Mutations in a nanobody designed against a DUF7674 family protein

A tyrosine on one of the target's helices meets both CDR1 and CDR3 of the starting nanobody, offering a ring to pack against and a hydroxyl for hydrogen bonding. The target is a DUF7674 family protein from Edaphocola. All structures and mutational effects described here are computed rather than measured.

Target sequence: MIHKNEAAIAIIDIMPEAEQDIQTALNKGAFAVVQLFTQKIKQLVADERLAMAEQAMKIMDKIYGQGDHLLKLAVEHTFIFSLRSIAARTKNPCFWGCVPMGLYTAYIHQIYRSNI

Starting nanobody: QVQLVESGGGSVQAGGSLRLSCVASGDTFSIFLYGWFRQAPGKEREGVAALIRSDGSTYYADSVKGRFTVSLDNAKNTVYLQMNSLKPEDTALYYCAALSRPVPGLLTPDDFDYWGQGTQVTVSA

Computed backbone of the complex, before any changes:
């Protein structure tokens, strides 16, 4: 099980240029860290850097799957809730294939809450 | 390449039941999602039910929820649509469909790569 500090380390490892922003967000809590990471992923998708966005989403998937309760809620309420708007930043039809299965499954369950 | 062949259509009276079958052949391991669609005369093709192959989870359109059940027999590569409590408005040409990648919505016809020829279901009052 990982906590907000380990999540911040994992994000900085893949995005060292974000270290100062992540440290500032960490002082505000897990939601701020995950929200900032979500915005960074959205920017990567908008910039058509899908290979890097996929690597970042694998880190987000690790945070979701291995994270504590607060991290899981943060991922659900920020990243997963925003996933359609993130996808809309590119016209590349391969985007959805880049989404790790854990995040994709959670997204589908949000959309079809009672087996629609 | 995946090929889909539907069967089990026919005529029934309102309140009756039918079970449709769809046999998949070819590269069936590549299938991510099976879907059932229907098209009534003069209407657009609409999603009815979907099943994710890997975990067996199922999803339904509101108009059929509680009446229709989709299932998969992986050993036979056969998808079923059990249709109960049929109504005249269920009259349509029913299609089996499949796709090989995750998509933003499970019942959108334009996202599906493989289609069967369809099997007619007619429900009389």

That tyrosine is target Y104. Binder F32 in CDR1 rests against it and M101, while binder Y59 in CDR2 lies on target I108 and Y112. CDR3 supplies the other main contacts.

Next to the starting design, the G105I/L106V variant is predicted to bind worse. In the original CDR3, G105 grazes target Y112, while L106 lies against target I108 and Y112 and hydrogen-bonds to the latter through its backbone. The variant cannot be placed reliably, so its contacts are unknown.

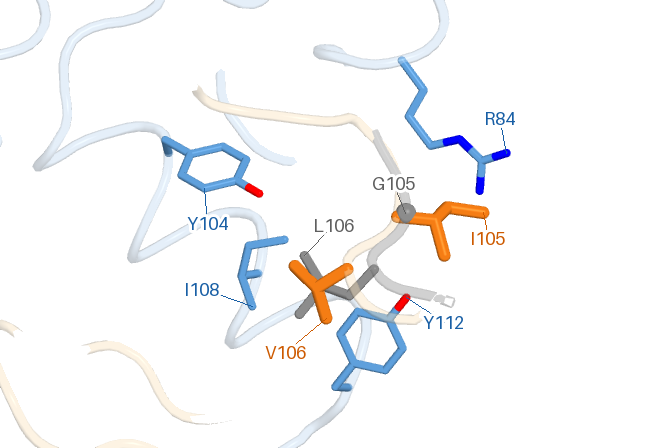
G105I/L106V beside target R84, Y104, I108 and Y112, with old side chains gray, new ones orange and target residues blue. Only one of the repeated predictions is pictured each time, with dashes for its possible hydrogen bonds; a bond that most other predictions lack is treated as absent in the text.

Applied to the starting design, P102I/L106P is predicted to be highly detrimental. Binder P102, also in CDR3, originally sits against target G97 and Y104. Proline at 106 could distort the backbone that bonds to target Y112, but there is no dependable pose to confirm this.

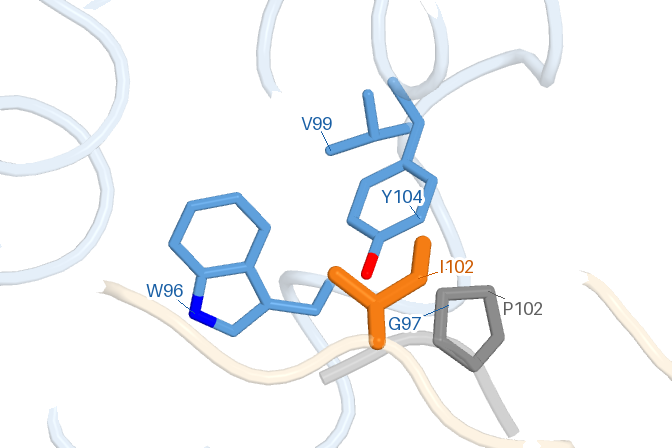
P102I beside target W96, G97, V99 and Y104.

The F32Y/L106R variant's predicted engagement with the target fades. It adds a hydroxyl to the ring touching target M101 and Y104, and puts a charge where leucine meets target I108. Either patch may disfavor polarity, though the new arrangement is uncertain. The starting design remains the running best.

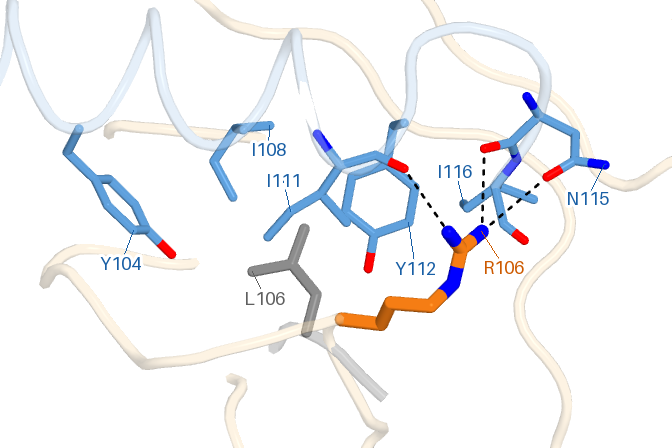
L106R beside target I108, I111, Y112 and N115.

Under P102K/F112Y, the predicted affinity moves sharply upward. Where proline touched target G97 and Y104, K102 stretches along W96, M101 and Y104 and hydrogen-bonds to the backbone of target V99. Lysine plausibly suits this spot because its hydrocarbon stem covers nonpolar surface while its amine can reach a carbonyl. Binder residue 112 makes no lasting contact in either form, which points toward K102, although the mutations are not tested separately. Both carry forward. In this new running best, binder Y59 also touches and hydrogen-bonds to target H109, and the binder P104 backbone bonds to target R84.

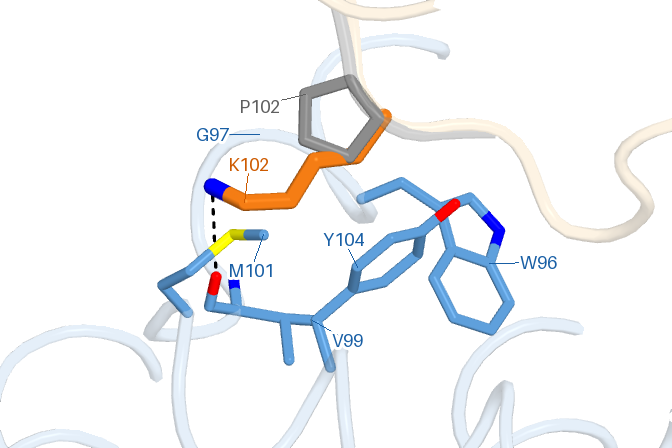
P102K beside target W96, G97, V99, M101 and Y104.

Once D55S/G105S is introduced, the modelled interaction weakens greatly. Binder D55 in CDR2 only brushes target T105, as binder G105 does target R84 and Y112. These slight contacts do not explain the loss, and the variant has no reliable placement.

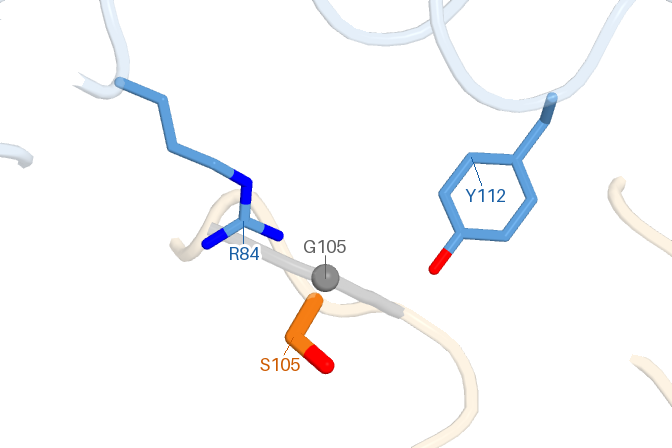
G105S, overlaid on the earlier design's pose, beside target R84 and Y112.

Next to the running best, the S54Y/V103F variant is predicted to bind far worse. Before mutation, S54 in CDR2 skims target M101, and the backbone of V103 in CDR3 hydrogen-bonds to target Y104. The added rings might crowd the interface, but their positions are unresolved.

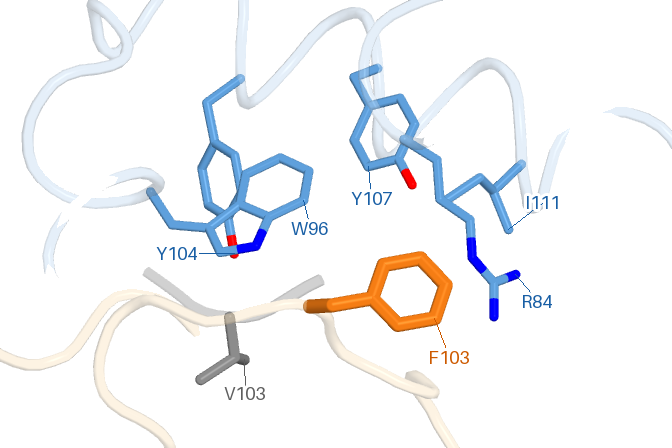
V103F beside target R84, W96, Y104 and Y107.

Applied to the running best, F32T/P104F is expected to harm binding severely. Threonine offers target M101 and Y104 much less surface than F32 does. Binder P104 rests on target W96, and its ring may shape the CDR3 backbone for bonding to target R84 and Y107. Either replacement could matter, and no trustworthy complex emerges.

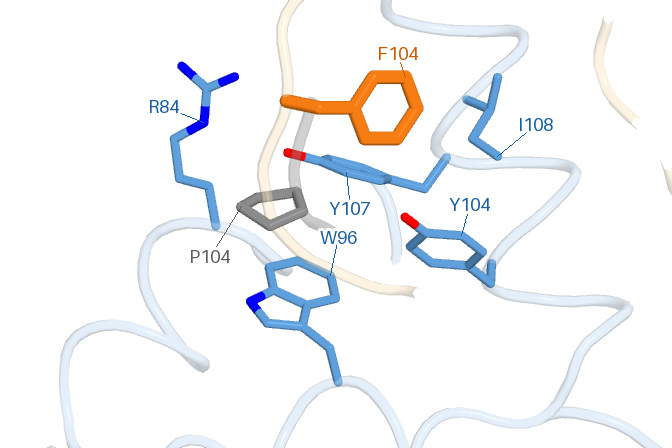
P104F beside target R84, W96, Y104 and Y107.

The K102E/V103W variant's computed engagement falls steeply, leaving no clear pose. Glutamate is shorter than lysine and, when charged, cannot donate a hydrogen bond to the target V99 backbone. Tryptophan meanwhile adds bulk where the binder backbone meets target Y104, so both may contribute.

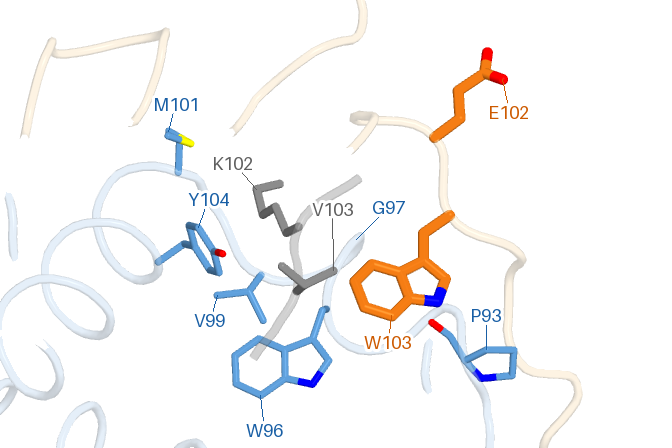
K102E/V103W, overlaid on the earlier design's pose, beside target W96, V99, M101 and Y104.

Under I52R/L107V, the predicted affinity drops a long way. Binder I52 in CDR2 lightly touches target M101 and Y104, and L107 in CDR3 leans on target Y112. A long charged side chain may fit poorly, or valine may fall short, but the variant's geometry is too uncertain to tell.

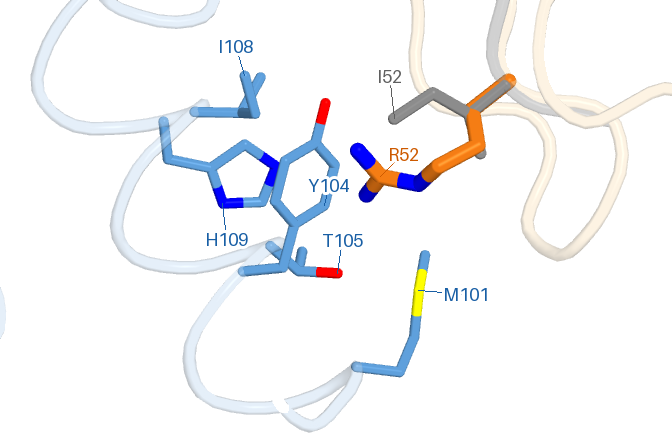
I52R, overlaid on the earlier design's pose, beside target M101, Y104, T105 and I108.

Once Y59Q/K102I is introduced, the modelled interaction becomes much weaker, with no settled orientation. Glutamine lacks the ring that Y59 lays across target I108, H109 and Y112, and isoleucine has no amine for the target V99 backbone. The design probably gives up useful chemistry at both sites.

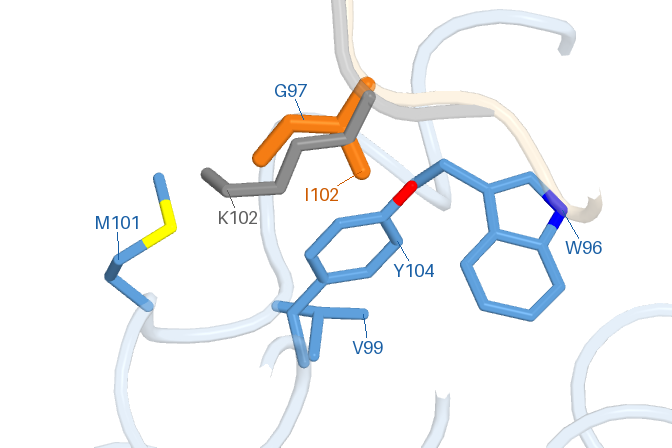
K102I beside target W96, V99, M101 and Y104.

Compared with the running best, the D55G/K102G variant is predicted to bind much more poorly. It cannot be positioned with confidence. D55 has only a marginal contact with target T105, so losing the lysine that spans target W96, M101 and Y104 seems the likelier cause, though glycines can also loosen loops.

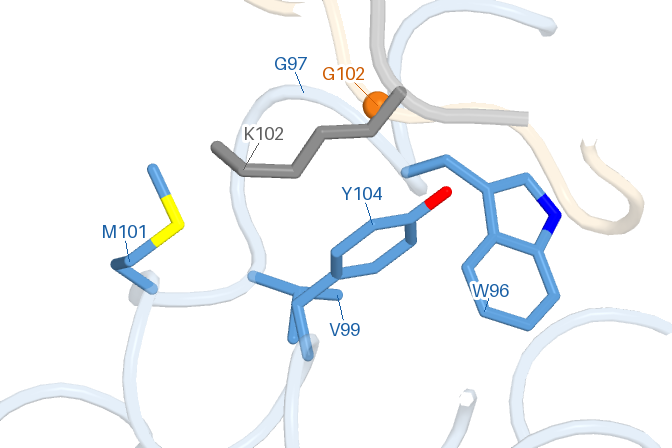
K102G beside target W96, V99, M101 and Y104.

Applied to the running best, T58E/G105K is predicted to be beneficial. Binder T58 in CDR2 grazes target N115, whereas E58 holds no consistent contact. Binder K105 replaces a glycine that skimmed target R84 and Y112, bringing its positive charge near that of R84, and the bond from the binder P104 backbone to R84 disappears. These contacts do not explain the gain. Both mutations join the running best.

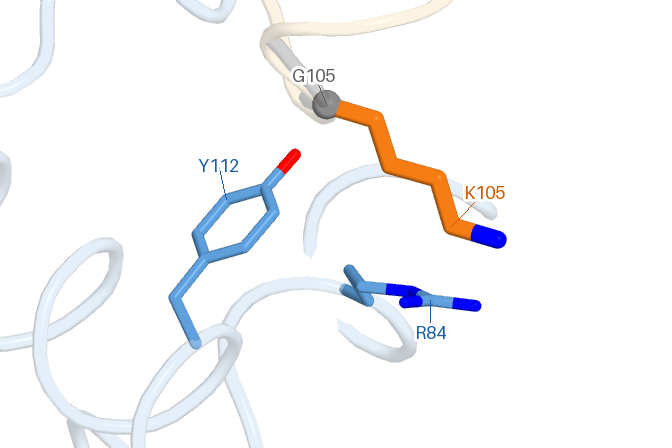
G105K beside target R84 and Y112.

The Y59F/L106K variant's predicted engagement fades drastically. Phenylalanine keeps the ring but lacks the hydroxyl for bonding to target H109, while lysine brings charge to leucine's seat on target I108 and Y112. Both are plausible costs, though no reliable structure shows them.

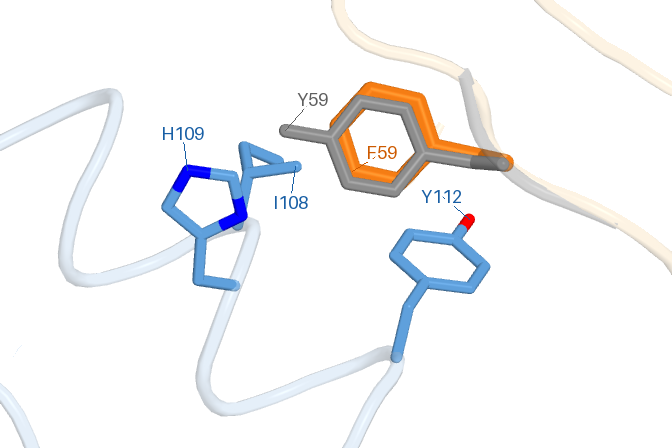
Y59F, overlaid on the earlier design's pose, beside target I108, H109 and Y112.

Under D55G/V103A, the computed affinity moves far downward and the pose becomes uncertain. Binder D55 scarcely reaches target T105, and alanine could in principle keep V103's backbone bond to target Y104. The contacts offer little explanation, although loop shape may be involved.

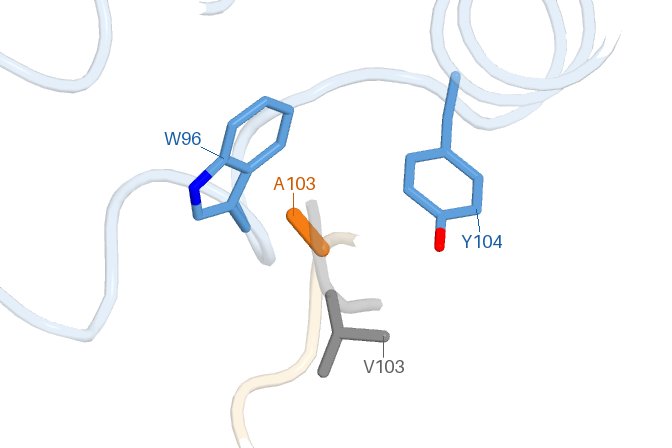
V103A beside target W96 and Y104.

Once V103F/K105W is introduced, the predicted interaction weakens markedly, even though tryptophan removes the positive charge near target R84. Large rings may disturb the stretch of CDR3 that bonds to target Y104, but the new contacts cannot be determined.

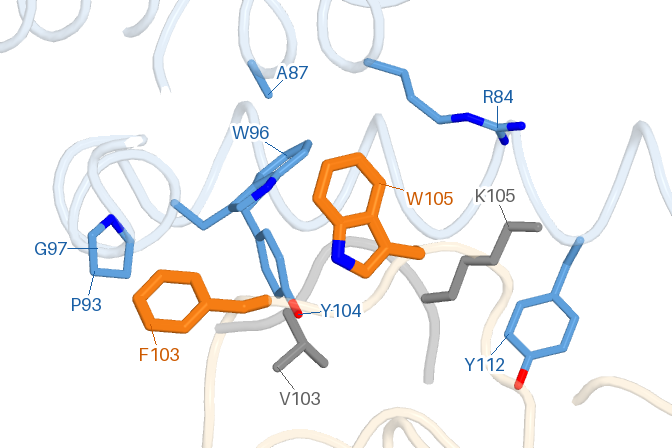
V103F/K105W beside target R84, W96, Y104 and Y112.

Next to the running best, the K102M/L106V variant is predicted to bind far worse. Binder V106 keeps leucine's contacts with target I108 and Y112, including the backbone bond. M102 lies against target W96, V99 and Y104, but loses the M101 contact and the hydrogen bond to V99. This suggests that a long nonpolar chain cannot stand in for lysine, although L106V, also present in an earlier losing design, may share responsibility.

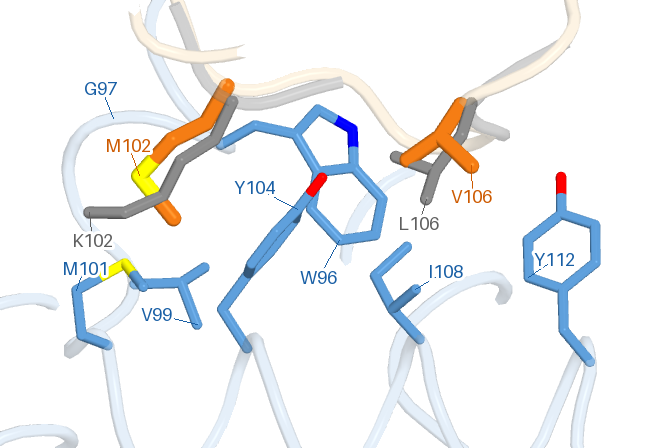
K102M/L106V beside target W96, V99, M101, Y104, I108 and Y112.

The best design overall is T58E/P102K/G105K/F112Y, which has a confidently modelled interface and is predicted to bind far better than the start.

Final nanobody: QVQLVESGGGSVQAGGSLRLSCVASGDTFSIFLYGWFRQAPGKEREGVAALIRSDGSEYYADSVKGRFTVSLDNAKNTVYLQMNSLKPEDTALYYCAALSRKVPKLLTPDDYDYWGQGTQVTVSA

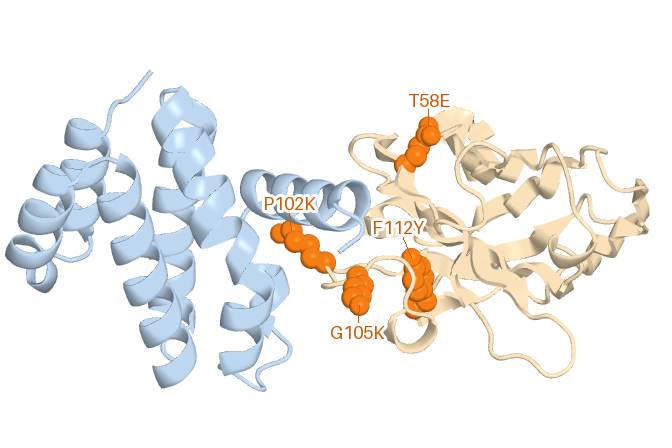
The final complex, with the target pale blue, the binder pale orange and side chains that differ from the start as orange spheres.

Because mutations come in pairs, preferences at single positions are inferences. The predictions favor lysine at binder 102, lying along target W96, M101 and Y104 and bonding to the V99 backbone. They favor keeping aromatic F32 against target M101 and Y104, the ring and hydroxyl of Y59 at target H109, and nonpolar L106 on target I108 and Y112. Compact V103 and P104 present the backbone to target Y104 and Y107. Binder E58 and K105 are favored together, for unclear reasons. The predictions argue against replacing K102, placing large rings at binder 103 or 104, trimming V103, and shortening or charging L106.